User: How does an antibody grip a surface that mixes hydrophobic and aromatic strand residues, acidic helix residues and lysine-bearing loops? The target is bacterial Immunity protein 22.

Target sequence: MASNKQCFLVNIWIGIADENFGNYIDQDRYGDECAFCQDIGQRYDVDTFSVYVAENLVDLDDLIVEIPFSESYEDVLIGKCNEIGLTKANAYISILNEKLEIADKTKDFSGLRFIGTFYYYLPDEWSKNGVI

Starting Fv: VH: QVQLVQSGAEVKKPGSSVKVSCKASGGISKSDWINWVRQAPGQGLEWMGGINPSRDIINYAQKFQGRVTITADKSTSTAYMELSSLRSEDTAVYYCARASAELGFLPSAMDVWGQGTTVTVSS VL: QSVLTQPPSASGTPGQRVTISCSGSSSSSGLLGLNWYQQLPGTAPKLLIYDDDERLSGVPDRFSGSKSGTSASLAISGLQSEDEADYYCAAVDFSLSTLVFGGGIKLTVL

Backbone model:
């Protein structure tokens, strides 16, 4: 019996990181008191957490292609960013494989906006339904 | 504004197959899924499977695995559902429905539905 | 073997608030993205609520959804005669990448 292709979740923030951004996400230093962790209601798994901050603003397309597995969701992500007027940014956060219960999705995340939760697929050679 | 137009009603004998078409006017985006849902007379809704034509990904309900084949033709924006080895309990209205990842975080919110195709399986 | 259970019927009178329920089993913790559909007699289903509590554009605000754990509810305030219909909950079984419908509930407006 053939299996359906397994999808996975990704949560994405994009924006212009403010001067406090580094401290905001610093789970190693602040533990449970990490401000980002409090805003998302949990600590993040370092193995599924990705963050990037560029020196200068870049076009949204250039930033998004660097987000993990973005080929699966980039068109939807770009559309949602355009809906809120976000066309240039210097930073993203992504968290893989978590269903987050974020209390206030519309708040400021140290200069970033929570864009949403998306889904992605592993490349075919990595699929759980294949021979790996 | 997508509209889904399905092929016409079918009368089939047990053991045969039926193939229903679903044409999406206005096109299909890369994030869109076309789902197939059936409803037997007086019964509830039953998901059969779905396809993302742009990514060539097909998911099936376990109950129909092996009997249903879902395909799409991107050049005509048309999805197809073929159900084989028909039995009398396959008598139902078959719907196609569009779900978009722009609506909800999973491709499950079916905001556009076809008119339905009645398939009658009788001797 | 539906993993979403709905009572077979409910009723209310015009102007009242009714609540329609949808429950998952204990094995349904992997169900995500709960949607609500209305089906008027002889018509295709119509999406009302997606992502547990998000109202589709054009749906009156007297329809509202909520979810807590494996239990979900659709509330209809200011009940009207045209709300008489079948109502289905649906969700994604994320581990199987399948959609699941509840059995449906017939709402009668008396």
């Amino acid at each position: 019996m053939a299996s359906n292709k397994q999808c996975f979740l990704v949560n994405i923030w994009i924006g212009i990181a403010d001067e406090n951004f580094g401290n905001y996400i610093d789970q190693d230093r602040y533990g449970d008191e990490c401000a980002f962790c409090q805003d998302i209601g949990q600590r993040y798994d370092v193995d599924t957490f990705s963050v990037y901050v560029a020196e200068n603003l870049v076009d949204l397309d250039d930033l998004i292609v660097e987000i993990p597995f973005s080929e699966s969701y980039e068109d939807v992500l770009i559309g949602k960013c355009n809906e809120i007027g976000l066309t240039k940014a210097n930073a993203y956060i992504s968290i893989l494989n978590e269903k987050l219960e974020i209390a206030d999705k519309t708040k400021d995340f140290s200069g970033l906006r929570f864009i949403g939760t998306f889904y992605y697929y592993l490349p075919d050679e990595w699929s759980k339904n294949g021979v790996i | 504004q997508v509209q889904l137009v399905q092929s016409g009603a079918e009368v089939k004998k047990p053991g045969s197959s039926v193939k229903v078409s679903c044409k999406a006017s206005g096109g299909i985006s890369k994030s869109d899924w076309i789902n197939w849902v059936r409803q037997a007379p007086g019964q509830g809704l039953e998901w059969m499977g779905g396809i993302n034509p742009s990514r060539d990904i097909i998911n099936y309900a376990q109950k129909f695995q092996g009997r249903v084949t879902i395909t799409a033709d991107k050049s005509t924006s048309t999805a197809y559902m073929e159900l084989s080895s028909l039995r009398s309990e396959d008598t139902a209205v078959y719907y196609c429905a569009r779900a978009s990842a722009e609506l909800g975080f999973l491709p499950s919110a079916m905001d556009v539905w076809g008119q339905g195709t009645t398939v009658t399986v009788s001797s | 073997q539906s993993v979403l259970t709905q009572p077979p019927s409910a009723s209310g009178t015009p102007g009242q608030r009714v609540t329609i329920s949808c429950s998952g089993s204990s094995s349904s913790s992997g169900l995500l993205g709960l949607n609500w559909y209305q089906q008027l007699p002889g018509t295709a289903p119509k999406l009302l609520i997606y992502d547990d509590d998000e109202r589709l554009s054009g749906v009156p605000d007297r329809f509202s959804g909520s979810k807590s754990g494996t239990s979900a509810s659709l509330a209809i305030s200011g009940l009207q005669s045209e709300d008489e219909a079948d109502y289905y909950c649906a969700a994604v079984d994320f581990s199987l990448s399948t959609l699941v419908f509840g059995g449906g509930i017939k709402l009668t407006v008396l």

Model: It has to cover the nonpolar groups while leaving charges and backbone amides either paired or solvated. All structures and outcomes here are computed, with each verdict resting on a predicted interface score rather than an experiment. Numbering is sequential along each chain, not by an antibody scheme. Each trial modifies the best design so far, the incumbent.

User: Light-chain L96, in CDR-L3, hydrogen-bonds through its backbone to target N4. What does L96Q do?

Model: Predicted binding is essentially unchanged, so leucine stays. Glutamine makes the same bond, which needs no side-chain atoms.

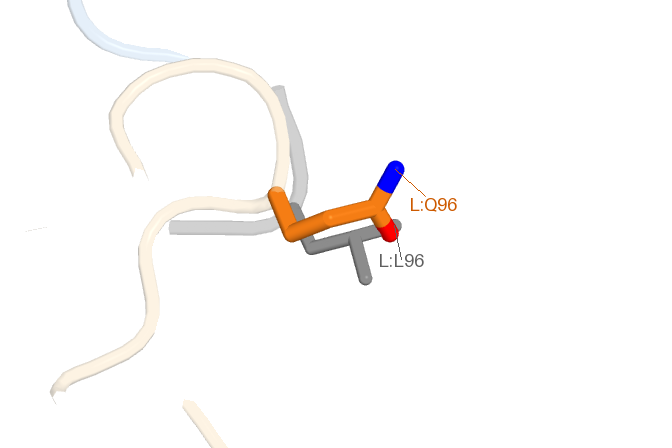
Light-chain L96Q, with the old side chain gray and the new one orange; target residues, blue in close-ups, are too distant to appear here. These views use one predicted model apiece and draw its polar contacts as dashes; a bond that most other predictions lack is treated as absent in the text.

User: And the shorter amide, light-chain L96N?

Model: It ranks about level with the incumbent and is not kept. The pose shifts, but the backbone bond to target N4 survives.

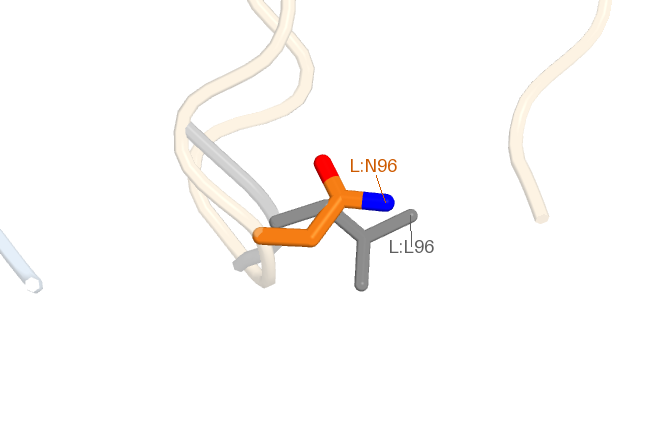
Light-chain L96N, with no target residue near enough to draw.

User: Light-chain F94 rests against target C7, F8 and L9. How does F94L fare?

Model: It ranks higher and becomes the incumbent. Leucine keeps C7 and L9 but gives up F8, the pose shifts, and light-chain L32 now reaches target L9. A smaller hydrophobe may let the light chain settle better over this patch.

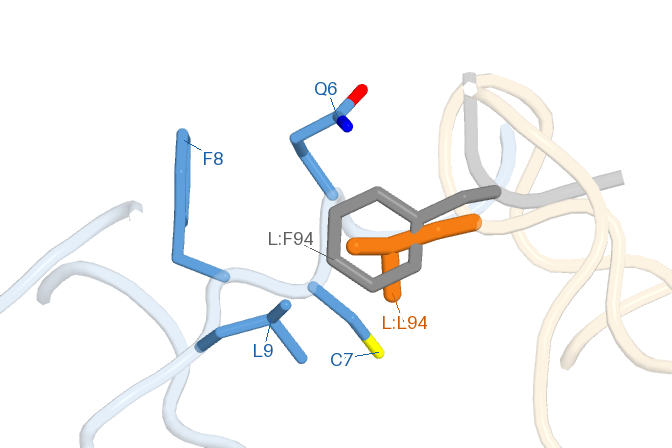
Light-chain F94L beside target Q6, C7, F8 and L9.

User: Heavy-chain D56, in CDR-H2, grazes target V131 and I132. What about D56I?

Model: The calculation is about indifferent, and aspartate remains. Isoleucine finds no lasting contact, which suggests a peripheral position.

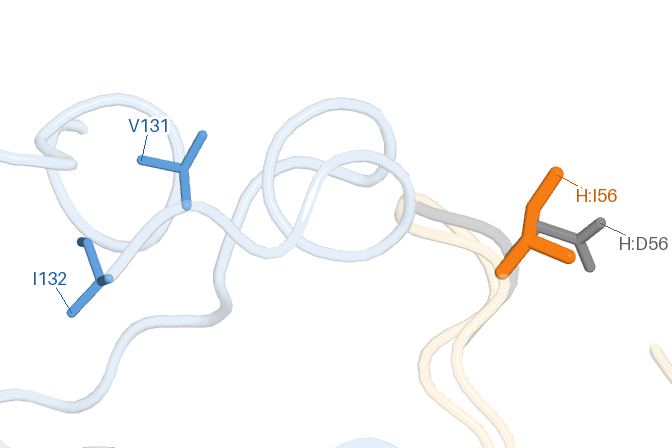
Heavy-chain D56I with target V131 and I132.

User: Heavy-chain W33, in CDR-H1, hydrogen-bonds to target Y119. What happens with W33A?

Model: Predicted binding is greatly reduced, so tryptophan stays. Alanine has no stable target contact, light-chain S97 loses its backbone bond to target N4, and light-chain K67 approaches the similarly charged target K99. Heavy-chain A101 gains packing against target V76, apparently too little compensation. Removing the indole probably costs structural support as well as a hydrogen bond.

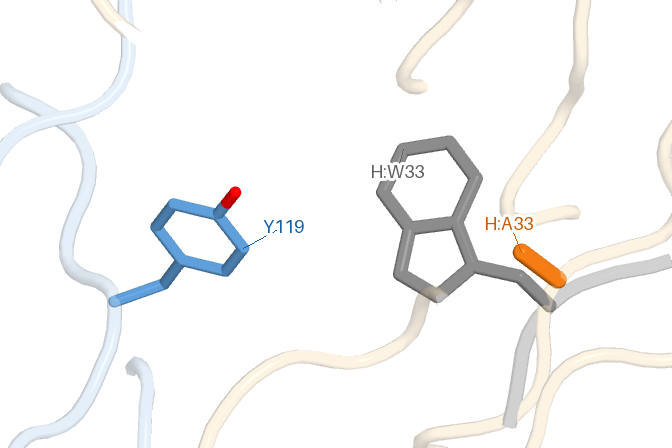
Heavy-chain W33A with target Y119.

User: Heavy-chain N59, in CDR-H2, lies against target N4. How does N59H compare?

Model: It is inferior by the score and is dropped. Histidine keeps that packing and bonds to target N4 and the K5 backbone, while heavy-chain I58 gains contacts with target A2 and S3. However, heavy-chain Y60 and light-chain L96 and S97 all lose their backbone bonds to N4. The ring seems to displace a network worth more than its replacement.

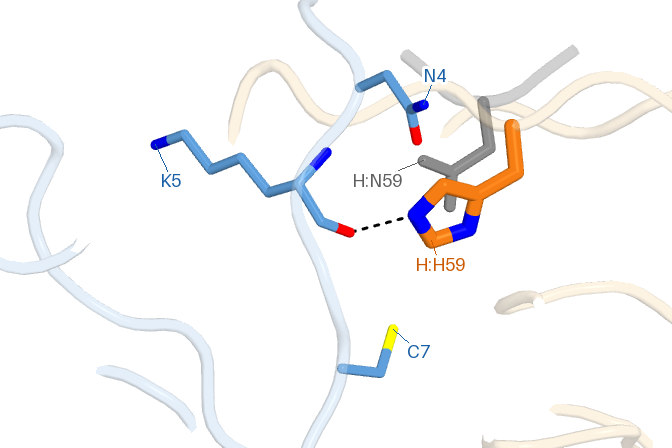
Heavy-chain N59H among target N4, K5 and C7.

User: Consider heavy-chain S31R, N52Y and R55Q together. S31 skims target D75, V76 and Y119, N52 has no persistent contact, and R55 bonds to the target E71 backbone and leans on S72.

Model: The combination is strongly disfavored by the calculation and is discarded. Heavy-chain R31 meets target D75, but neither Y52 nor Q55 holds a contact. In the shifted pose, heavy-chain W33 loses its bond to target Y119, and light-chain S97 its bond to target N4. Losing the arginine or crowding position 52 could contribute, but this trial cannot separate them.

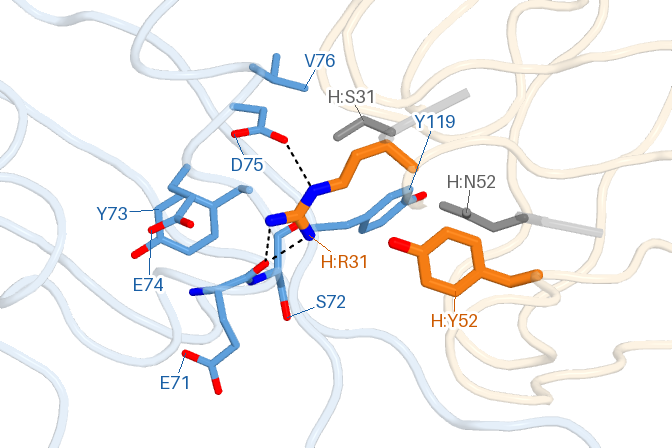
Heavy-chain S31R and N52Y with target E71 through V76 and Y119.

User: What does heavy-chain N52F do alone, given that asparagine has no steady partner on the target?

Model: It is expected to hurt, and the incumbent stands. Phenylalanine finds no steady partner either, so contacts do not explain the result. An aromatic ring may fit poorly within this loop.

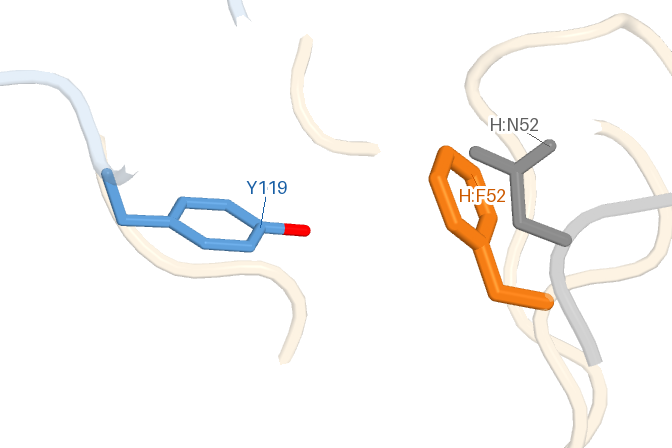
Heavy-chain N52F near target Y119.

User: Light-chain S95 brushes target Q6. What about S95I?

Model: The ranking hardly moves, so serine is retained. Isoleucine also only brushes Q6, and probably buries little of its added surface.

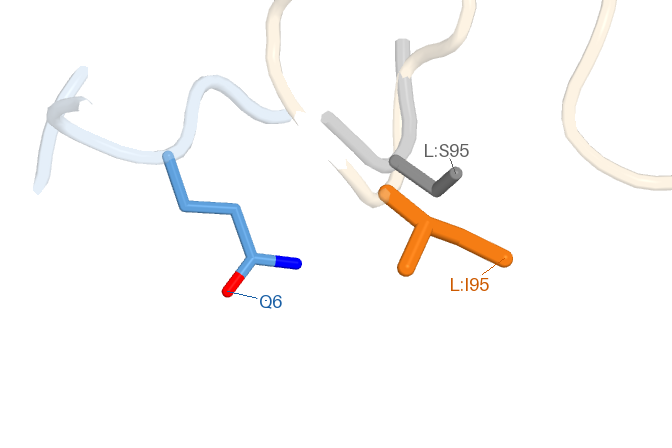
Light-chain S95I beside target Q6.

User: Heavy-chain N52 still makes no regular target contact. How does N52E do?

Model: It is superior by the score and joins light-chain F94L in the incumbent. Glutamate makes no regular contact itself. Heavy-chain W33 and R55 even lose their respective bonds to target Y119 and E71, and light-chain L32 leaves target L9. The contacts do not account for the gain; longer-range electrostatics or loop shape might.

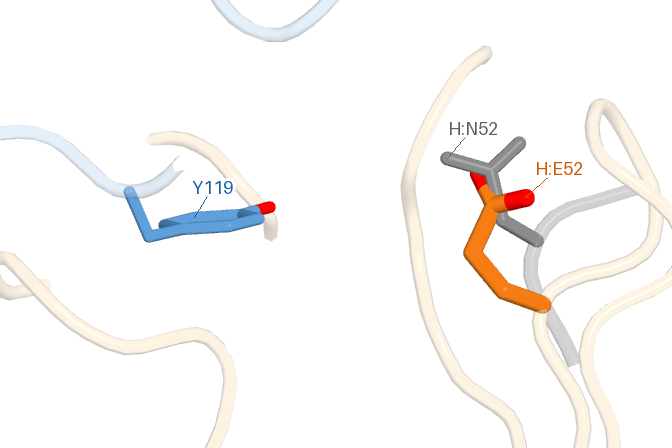
Heavy-chain N52E near target Y119.

User: Heavy-chain N59 now touches target N4 and bonds to the K5 backbone. What follows from N59Q?

Model: It ranks far lower, so asparagine stays. Glutamine still touches N4 but loses the K5 bond. Among other changes, heavy-chain R55 leaves target Y121, heavy-chain F105 leaves target K99, and light-chain K67 nears that lysine. One extra methylene likely puts the amide out of register.

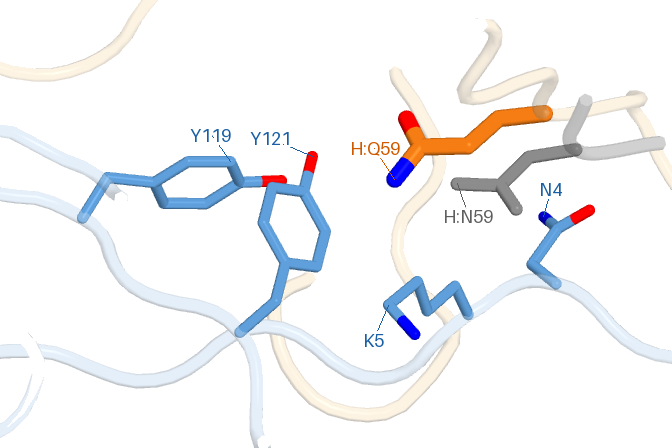
Heavy-chain N59Q with target N4, K5, Y119 and Y121.

User: Take heavy-chain N59S with light-chain S95A and L96W. Beforehand, N59 engages target N4 and K5, S95 grazes target Q6, and the L96 backbone bonds to N4.

Model: Predicted binding is sharply reduced, and none is kept. Serine retains the N4 packing without the K5 bond. Both light-chain replacements keep their predecessors' contacts, though light-chain L94 loses a backbone bond to target Q6. Serine may be too short, but the other substitutions could share the blame.

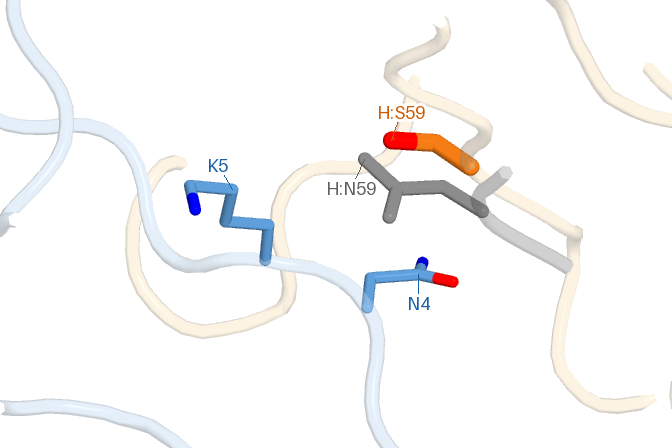
Heavy-chain N59S with target N4 and K5.

User: What about heavy-chain R55M, I57M and L106D? R55 bonds to the target S72 backbone and contacts Y121, I57 sits against target K5 and Y121, and L106 lightly touches target C7, L9 and Y119.

Model: This set is far inferior by the score and is rejected. The prediction cannot place the antibody reliably, so new contacts cannot be read. Putting a carboxylate beside a hydrophobic patch and removing arginine's hydrogen-bond donors are plausible costs, though neither is isolated.

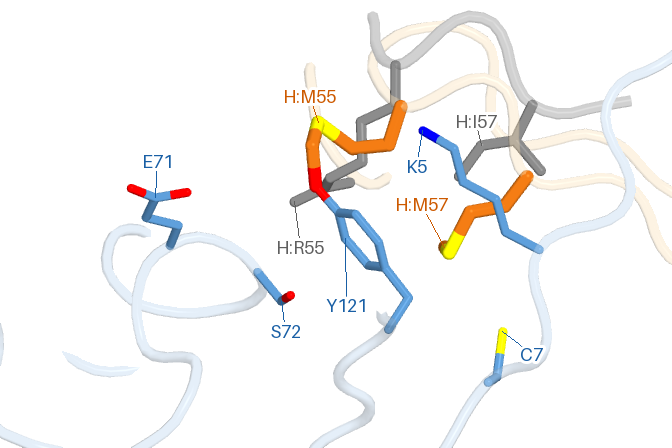
Heavy-chain R55M and I57M with target K5, C7, E71, S72 and Y121.

User: And heavy-chain S31Y, F105Y and M110L? S31 just reaches target Y119. In CDR-H3, F105 covers target L9, K99 and T117, while M110 has no consistent contact.

Model: The calculation favors this set, and it is carried forward. Heavy-chain Y31 lies against target D75, Y105 keeps phenylalanine's partners, and L110 still lacks a consistent contact. Heavy-chain L106 gains packing with target L9, while light-chain L94 loses its backbone bond to target Q6. Tyrosine may suit surfaces where packing and charge meet, but no single substitution can be credited.

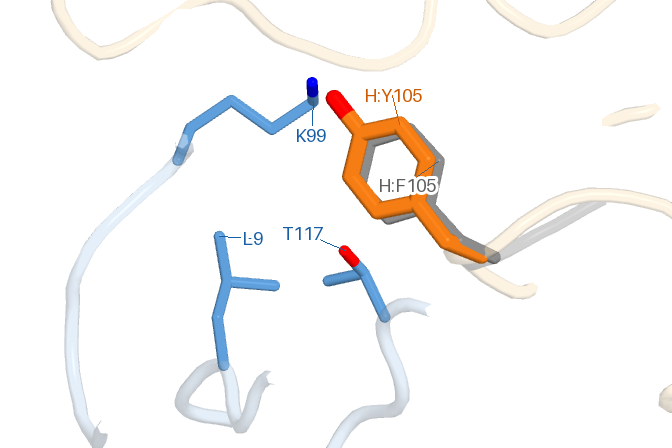
Heavy-chain F105Y against target L9, K99 and T117.

User: Which design is best overall?

Model: The one carrying light-chain F94L and heavy-chain S31Y, N52E, F105Y and M110L. It ranks far higher than the start, and its interface is confidently predicted.

Its sequence: VH: QVQLVQSGAEVKKPGSSVKVSCKASGGISKYDWINWVRQAPGQGLEWMGGIEPSRDIINYAQKFQGRVTITADKSTSTAYMELSSLRSEDTAVYYCARASAELGYLPSALDVWGQGTTVTVSS VL: QSVLTQPPSASGTPGQRVTISCSGSSSSSGLLGLNWYQQLPGTAPKLLIYDDDERLSGVPDRFSGSKSGTSASLAISGLQSEDEADYYCAAVDLSLSTLVFGGGIKLTVL

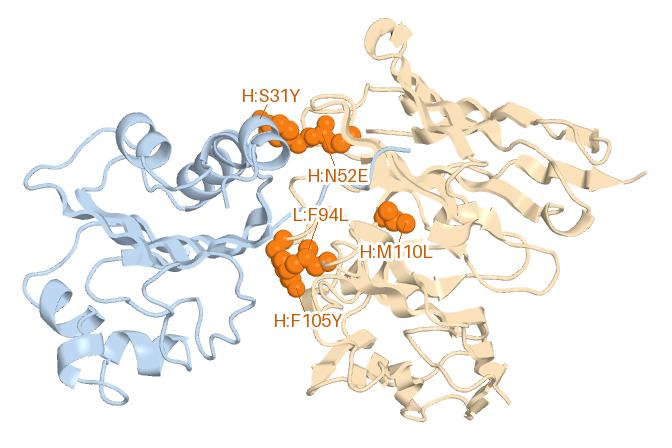
The whole final complex, with the target pale blue, the binder pale orange and side chains that differ from the start as orange spheres.

User: What does this target want from a binder?

Model: The predictions favor a precise polar fit around target N4 and K5, supplied by heavy-chain N59 and the backbones of heavy-chain Y60 and light-chain L96 and S97. Side-chain changes at light-chain 95 and 96 matter little when tried alone.

Around target C7, L9, T117 and Y119, they favor hydrophobic cover: leucine over phenylalanine at light-chain 94, alongside an aromatic ring at heavy-chain 105 and its neighbours L106 and P107. In the best model, heavy-chain R55 and I57 also meet target Y121, while target D75 has a salt bridge to heavy-chain K30 and packing from Y31. Heavy-chain E102 remains near target E83, a possible repulsion left untested.

The predictions also prefer tryptophan over alanine at heavy-chain 33 and glutamate at heavy-chain 52, although neither makes a steady contact in the best model. They argue against aromatics at heavy-chain 52 and against replacing heavy-chain N59. On weaker evidence, from combined substitutions only, they discourage removing heavy-chain R55 or putting an acid at heavy-chain 106.